Researcher: The target is an AH domain-containing protein, with this sequence: MSHNALCFELAMGLECTRQIISEKLGRGSRTVDLELEAQIDILRDNKKKYENILKLAQTLATQLFQMVHTQKQLGDAFADLSLKSLELHEEFGYNADTQKLLAKNGETLLGAINFFIASVNTLVNKTIEDTLMTVKQYENARIEYDAYRTDLEELNLGPRDANTLPKIEQSQHLFQIHKEKYDKMRSDVSVKLKFLEENKVKFFLAF

The starting nanobody is: EVQLVESGGGVVQPGGSLRLSCVASRIDFNSFYMAWYRQTPGNQRDWLATIFLNGVTLYADSVKGRFTVSRDNAKNTVYLQMNSLRPEDTALYYCRDYLNDYWGQGTLVTVSS

A model of the two together, with the target as the first chain:
């Protein structure tokens, strides 16, 4: 890498920082894809909602396990009383069998709850998280693209002479590189969001 | 076809500690509920603790605060750390794959002075 290319790259690092600050102050132009950015906001909101579903499903599994355990204890207590009572043998035996049947049904539900938790956990902590990592790369690429676009626009408003034309040509080249990177990242996010939308039902079918 | 092997049992004085291990020999360790039980002669097995695949734990009141269950899914191993042991904790200790209903052969814990 030439010495001049390194110095130009370091200056563009400062321009990216200036671009970020300018945008936060409500100044400077920002490239906007309104539809894609609205979809990204929806994804972030949905991730929070799905995290709450995971928390509630885990709480439900904990409470159901404790309930099933108590049902087994209750069934065992009735079974013991059934063995000790001629008068109430059948009544205690019936109650013992009922609680043990309910506990067995609860175990089936525990299995279903855990498949559901595993499925939603994969959606939230693997699939959505992977998409949000790509969104971060897209947002960084947008900032870089806007910084190089702004730099080129400022150079184009200035003088055109032997001192400035090489800088303008280098800026045009860097702009094109970062435009292509931005377009690639934008496409990648769009593809991942489409995948999530087309497959969302599959993650919630188990429950 | 699947074996659960408990280890770490032994003789300990009251107030002592032991750490039990349960190694699954050949299972997909995505078994969701792993549990510890104990049994004294002439009695049925008593549930002590359960650990979920994601690390959530449940305890029987009789051992809450004294026993800690943990799991290392990469090693197919579940642990029971037993502290402040009492003579009434003397029992044969079993691990169980709760939903698949697999049991180990047990490891003996004796708490005596």
């Amino acid at each position: 890498m030439s010495h001049n290319a390194l110095c130009f790259e370091l200056a563009m690092g400062l321009e990216c920082t200036r671009q970020i600050i300018s945008e936060k102050l409500g100044r400077g132009s920002r490239t906007v894809d309104l539809e894609l950015e609205a979809q990204i906001d929806i994804l972030r909101d949905n991730k929070k909602k799905y995290e709450n579903i995971l928390k509630l499903a885990q709480t439900l599994a904990t409470q159901l396990f404790q309930m099933v355990h108590t049902q087994k204890q209750l069934g065992d207590a009735f079974a013991d009383l059934s063995l000790k009572s001629l008068e109430l043998h059948e009544e205690f035996g019936y109650n013992a069998d009922t609680q043990k049947l309910l506990a067995k049904n609860g175990e089936t539900l525990l299995g279903a709850i855990n498949f559901f938790i595993a499925s939603v956990n994969t959606l939230v902590n693997k699939t959505i998280e992977d998409t949000l990592m790509t969104v971060k790369q897209y947002e960084n690429a947008r900032i870089e693209y806007d910084a190089y676009r702004t730099d080129l626009e400022e150079l184009n408003l200035g003088p055109r002479d032997a001192n400035t034309l090489p800088k303008i040509e280098q800026s045009q080249h860097l702009f094109q590189i970062h435009k292509e990177k931005y377009d690639k990242m934008r496409s990648d996010v769009s593809v991942k969001l489409k995948f999530l939308e087309e497959n969302k039902v599959k993650f919630f079918l188990a429950f | 076809e699947v074996q659960l092997v408990e280890s770490g049992g032994g003789v300990v004085q009251p107030g002592g500690s032991l750490r039990l291990s349960c190694v699954a020999s050949r299972i997909d360790f995505n078994s969701f509920y792993m549990a510890w039980y104990r049994q004294t002669p002439g009695n049925q097995r008593d549930w002590l603790a359960t650990i979920f695949l994601n690390g959530v734990t449940l305890y029987a009141d009789s051992v809450k605060g004294r026993f800690t269950v943990s799991r290392d899914n990469a090693k197919n191993t579940v642990y029971l750390q037993m502290n402040s042991l009492r003579p009434e904790d003397t029992a044969l200790y079993y691990c169980r794959d709760y939903l698949n209903d697999y049991w180990g052969q047990g490891t003996l814990v004796t708490v005596s002075s």

Modeller: Every structure and binding outcome here is predicted from a model of the interface, not measured.

Researcher: What does the first trial, N54->T in the binder's CDR2, do?

Modeller: Predicted affinity rises, and T54 is carried forward. The asparagine only grazes target Q58, whereas threonine hydrogen-bonds to it. The short, branched side chain probably fits this spot better.

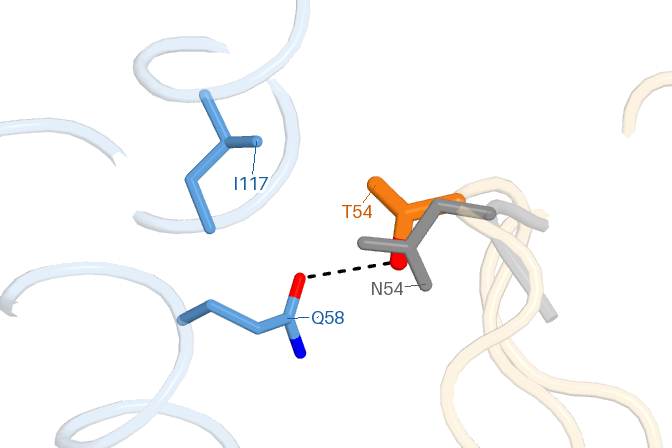
N54->T beside target Q58 and I117, with the old side chain gray, the new one orange and target residues blue. Dashes in these pictures mark polar contacts in a single prediction; some don't hold up in repeat predictions, and the text doesn't count them.

Researcher: What about V56->L, also in CDR2?

Modeller: It is predicted to bind far worse, so V56 stays. Valine rests against target Q58, but with leucine the nanobody has no reliable placement. The longer side chain may crowd that contact.

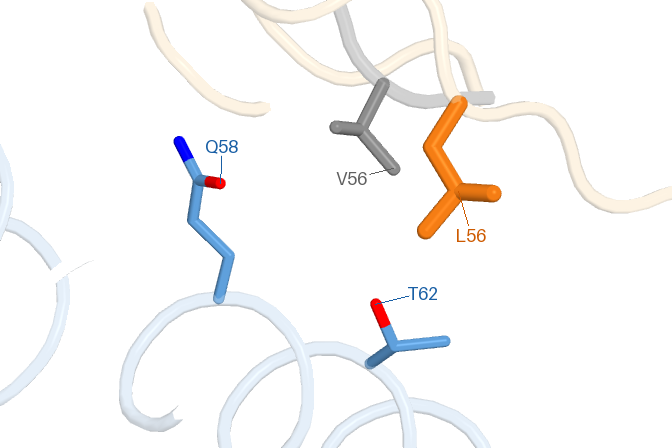
V56->L with target Q58 and T62.

Researcher: And F52->Y in CDR2 with R96->T in CDR3?

Modeller: The pair badly underperforms in silico and is dropped. Binder F52 lies against target Q58, A61 and T62, while binder R96 sits near the similarly positive target K72. Threonine could ease that repulsion, but no dependable complex emerges, and this trial cannot separate the substitutions.

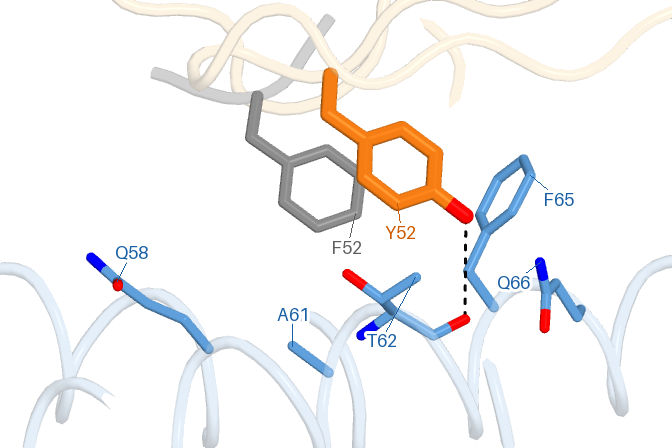
F52->Y with target Q58, A61, T62, F65 and Q66.

Researcher: How do S31->T in CDR1 and Y98->F in CDR3 fare together?

Modeller: They are predicted to boost binding, and both are kept. Serine has no consistent contact, while threonine, with its extra methyl, meets target A118. Phenylalanine stays against target F65 but gives up tyrosine's hydrogen bonds to target K72 and E107, and its packing against E107. Elsewhere, binder L99 gains target G111 and binder Y33 loses target L110. Added nonpolar contact may help, though neither substitution can be credited alone.

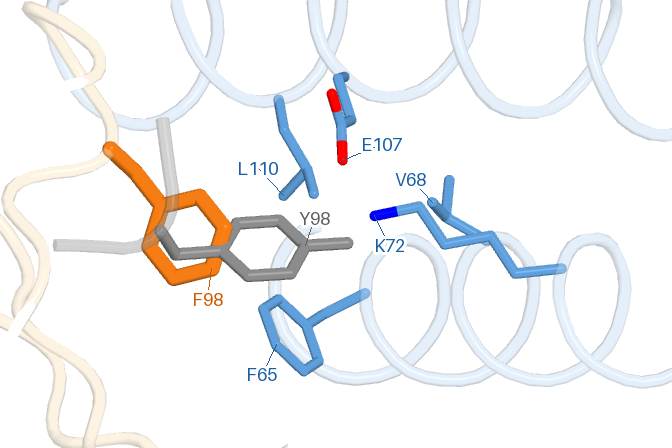
Y98->F with target F65, V68, K72, E107 and L110.

Researcher: What happens with F52->H on that design?

Modeller: Predicted affinity falls sharply, so F52 stays. Its ring now spans target Q58, A61, T62 and F65, whereas the histidine variant cannot be placed with confidence. A smaller, more polar ring probably suits this partly hydrophobic patch poorly.

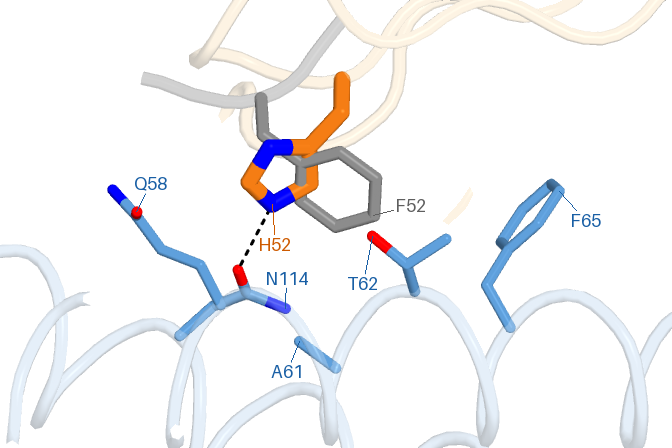
F52->H with target Q58, A61, T62, F65 and N114.

Researcher: And V56->P?

Modeller: That is computed to be highly unfavorable and is discarded. Valine's contact with target Q58 gives way to an uncertain binding arrangement. Proline restricts the backbone and removes its amide hydrogen, which may distort CDR2.

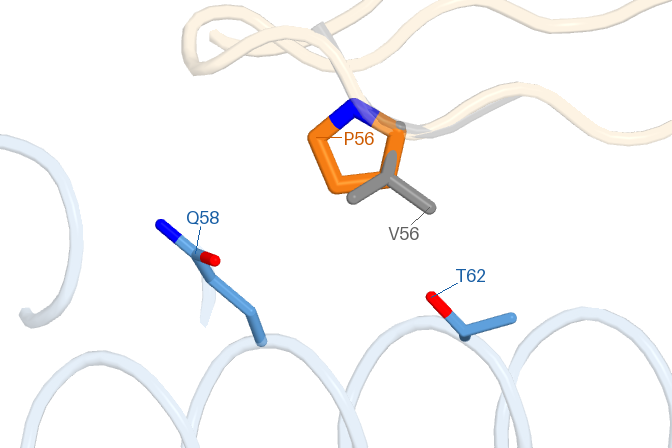
V56->P with target Q58 and T62.

Researcher: What does F52->L do?

Modeller: It is predicted to diminish binding greatly, and phenylalanine remains. No trustworthy complex replaces the ring's packing on target Q58, A61, T62 and F65. Leucine is also nonpolar, so hydrophobicity alone seems insufficient here.

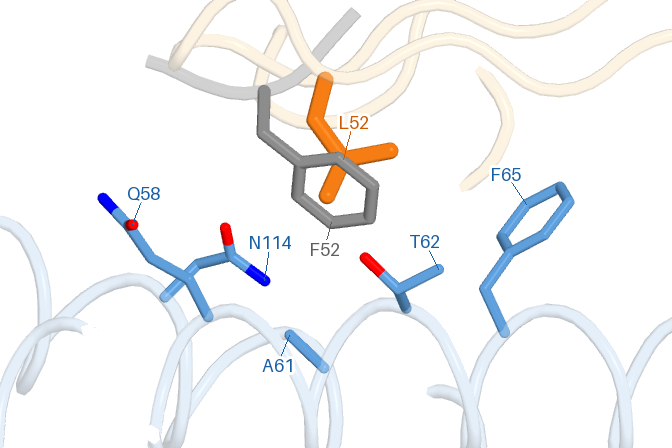
F52->L with target Q58, A61, T62, F65 and N114.

Researcher: How about F52->P with F98->I?

Modeller: This variant is predicted to bind far worse and is set aside. Both original rings touch target F65, and without them the nanobody's position is unresolved. Lost aromatic packing or a proline-strained loop could be responsible.

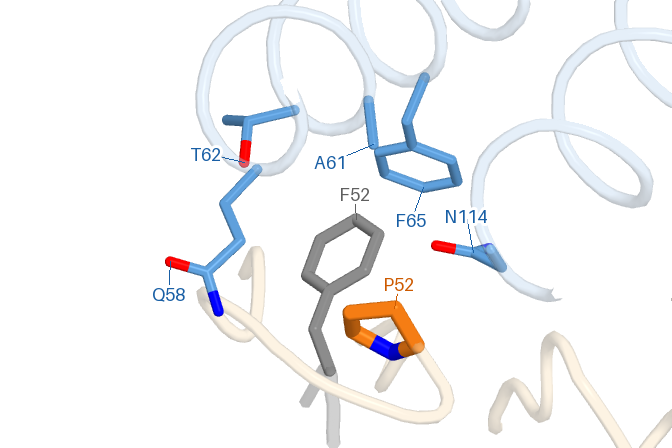
F52->P with target Q58, A61, T62, F65 and N114.

Researcher: What about T50->R in CDR2?

Modeller: Predicted affinity drops steeply, so T50 stays. Threonine sits against target F65, while arginine yields no convincing bound structure. A long, charged side chain is probably hard to accommodate beside that ring.

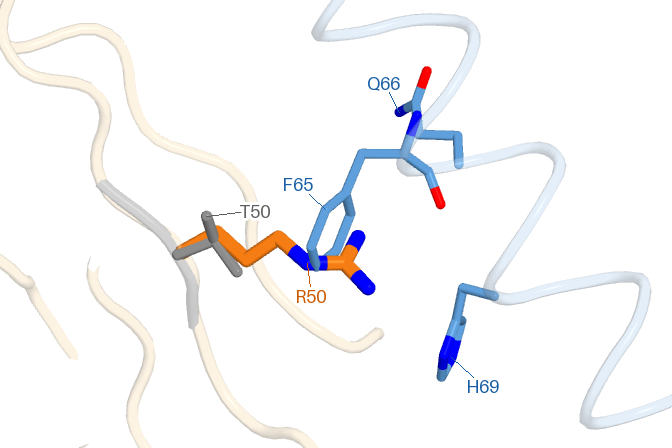
T50->R laid onto the earlier design's pose, with target F65, Q66 and H69.

Researcher: And Y33->I in CDR1?

Modeller: It outperforms the best design so far in silico and is carried forward. Tyrosine touches target F65 and N114; isoleucine touches target L110 and N114. Binder L99 also picks up target L110 and N114, suggesting that the compact, branched side chain lets CDR1 and CDR3 settle together against that helix.

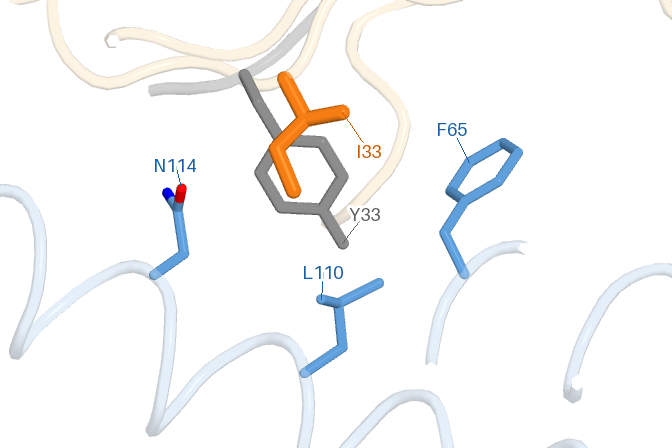
Y33->I with target F65, L110 and N114.

Researcher: What does T54->N, restoring the starting residue, do now?

Modeller: It is computed to be strongly unfavorable, so T54 is retained. Asparagine hydrogen-bonds to target Q58 here too, but lacks threonine's packing against it. Binder T31 loses a backbone hydrogen bond to target N114, and binder L53 loses target I117 and A118. New contacts from binder F32 to target N114 and binder I33 to target F65 do not compensate. Threonine's advantage therefore seems to lie in its fit and in how its neighbors sit, beyond the hydrogen bond.

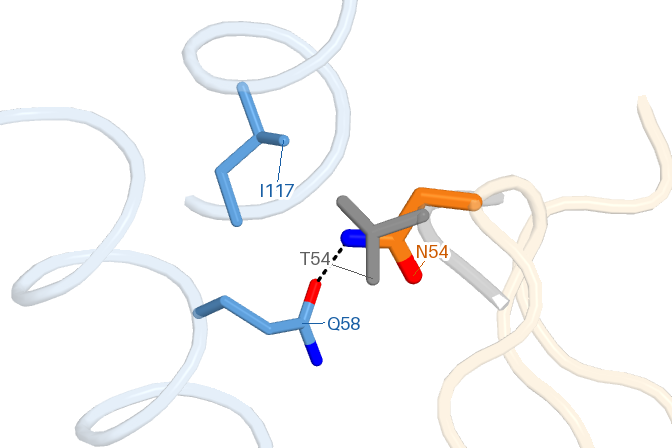
T54->N with target Q58 and I117.

Researcher: How do F52->R and L58->N, both in CDR2, fare?

Modeller: They are predicted to bind much worse, and neither is kept. Binder L58 covers target T62, F65 and Q66, overlapping the patch under binder F52. With both replaced, the model settles on no clear complex. Polar side chains probably cover this surface poorly, though each one's share is unknown.

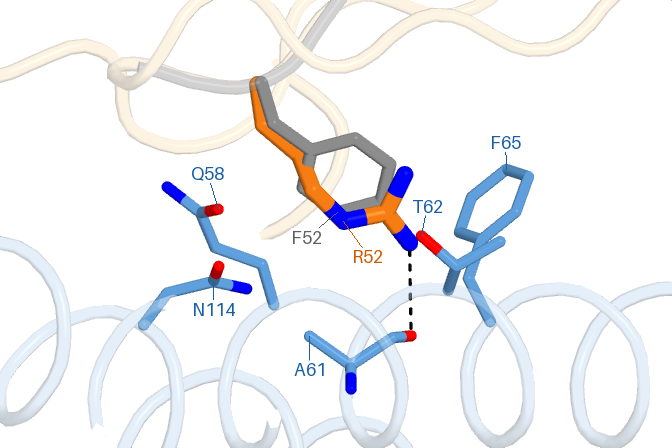
F52->R with target Q58, A61, T62, F65 and N114.

Researcher: What about I33->L with T54->Q?

Modeller: Predicted affinity falls, so I33 and T54 stay. Leucine keeps target L110 but trades target N114 for F65. The longer glutamine leaves target Q58 and hydrogen-bonds to target N121. Binder F32 gains target A118, but binder T31 loses its backbone bond to target N114, binder F52 loses target F65, and binder L53 loses target I117. Either substitution could be shifting the loops.

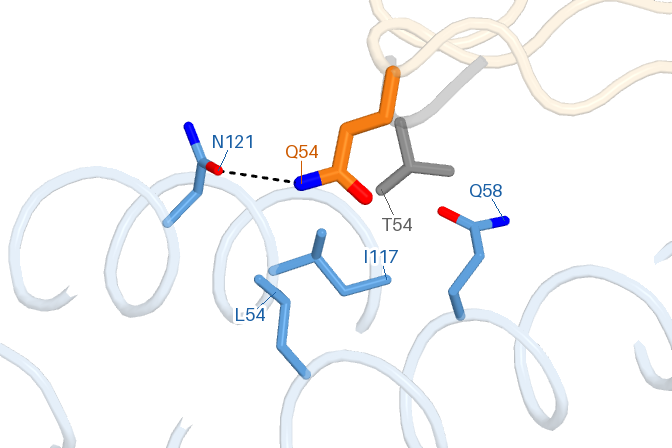
T54->Q with target L54, Q58, I117 and N121.

Researcher: And L53->I in CDR2 with F98->R?

Modeller: The combination underperforms severely in silico and is dropped. Binder L53 lies against target I117, A118 and N121, and binder F98 now meets target F65, E107 and L110. The variant has no dependable placement. Altered branching at 53 or a charge amid nonpolar contacts at 98 might explain it.

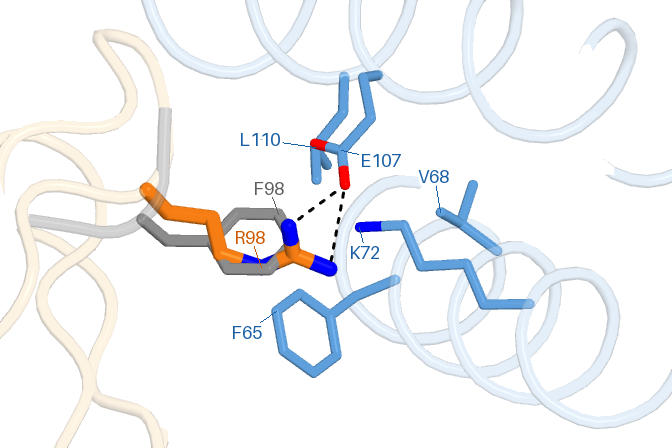
F98->R with target F65, V68, K72, E107 and L110.

Researcher: What happens when F52->Y accompanies T54->Q?

Modeller: Together they are predicted to diminish binding sharply, and neither is adopted. Both original residues contact target Q58, and where their larger replacements sit is uncertain. Crowding there is possible, but this pair isolates neither effect.

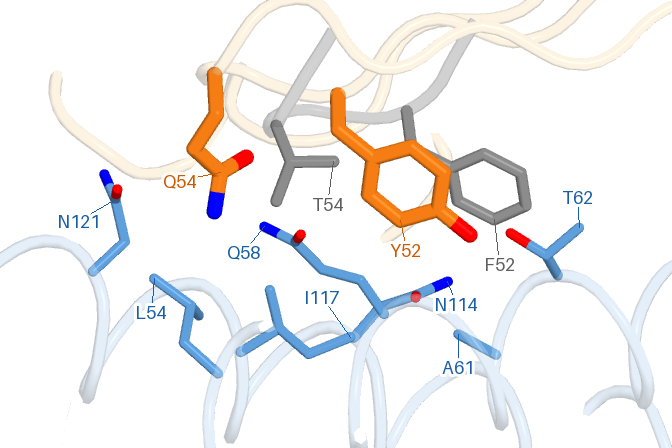
F52->Y and T54->Q with target L54, Q58, A61, T62, N114, I117 and N121.

Researcher: And F52->Y alone?

Modeller: It is predicted to bind far worse, so F52 remains. Just adding a hydroxyl to the ring that covers target Q58, A61, T62 and F65 leaves no reliable complex, perhaps because the group lacks room or a hydrogen-bond partner. This substitution could by itself account for both earlier pairs containing it.

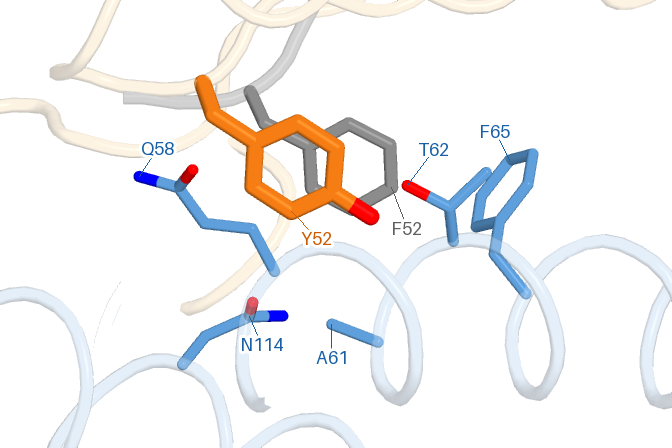
F52->Y with target Q58, A61, T62, F65 and N114.

Researcher: What does F98->P do?

Modeller: Predicted affinity is about unchanged, and F98 stays. Proline keeps target F65 but loses target E107 and L110. Binder L99 gains target E107 while losing target G111 and N114, and binder R96 is no longer close to target K72. Reduced repulsion may offset the lost packing.

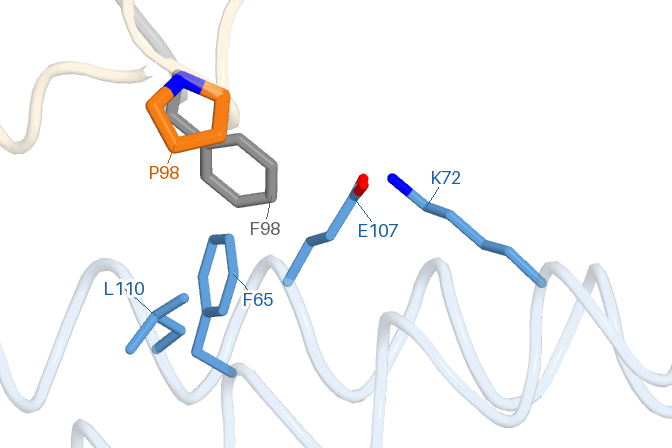
F98->P with target F65, K72, E107 and L110.

Researcher: Which design is best overall?

Modeller: The one carrying S31->T, Y33->I, N54->T and Y98->F, which is predicted to bind far better than the start and has a confidently modelled interface. Its sequence is: EVQLVESGGGVVQPGGSLRLSCVASRIDFNTFIMAWYRQTPGNQRDWLATIFLTGVTLYADSVKGRFTVSRDNAKNTVYLQMNSLRPEDTALYYCRDFLNDYWGQGTLVTVSS

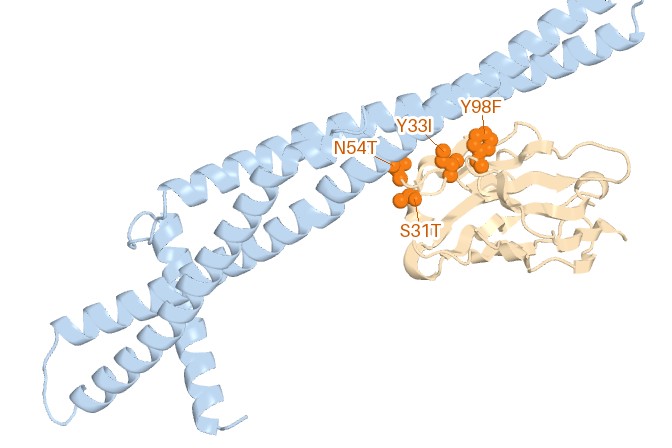
The final complex, with the target pale blue, the binder pale orange and side chains that differ from the start as orange spheres.

Researcher: What does this target want from a binder?

Modeller: The predictions favor closely fitted, mostly nonpolar side chains against its helices. Target F65 is the hub, surrounded by binder framework residue W47 and loop residues T50, F52, L58 and F98. Binder position 52 favors phenylalanine over every alternative tried. Beside target Q58, the preference is for short, branched binder residues: T54, which both packs and hydrogen-bonds, and V56.

Along the target helix from L110 to N121, binder T31, I33, L53 and L99 supply the packing, with isoleucine favored over tyrosine at 33. Binder position 98 accepts phenylalanine or proline, so it appears to need neither a hydroxyl nor an aromatic ring.

On the binder, the predictions argue against replacing F52, putting arginine at 50, asparagine at 54, or leucine or proline at 56. Substitutions seen only in unfavorable pairs, such as L58->N and F98->R, warrant caution, but their individual effects remain unknown.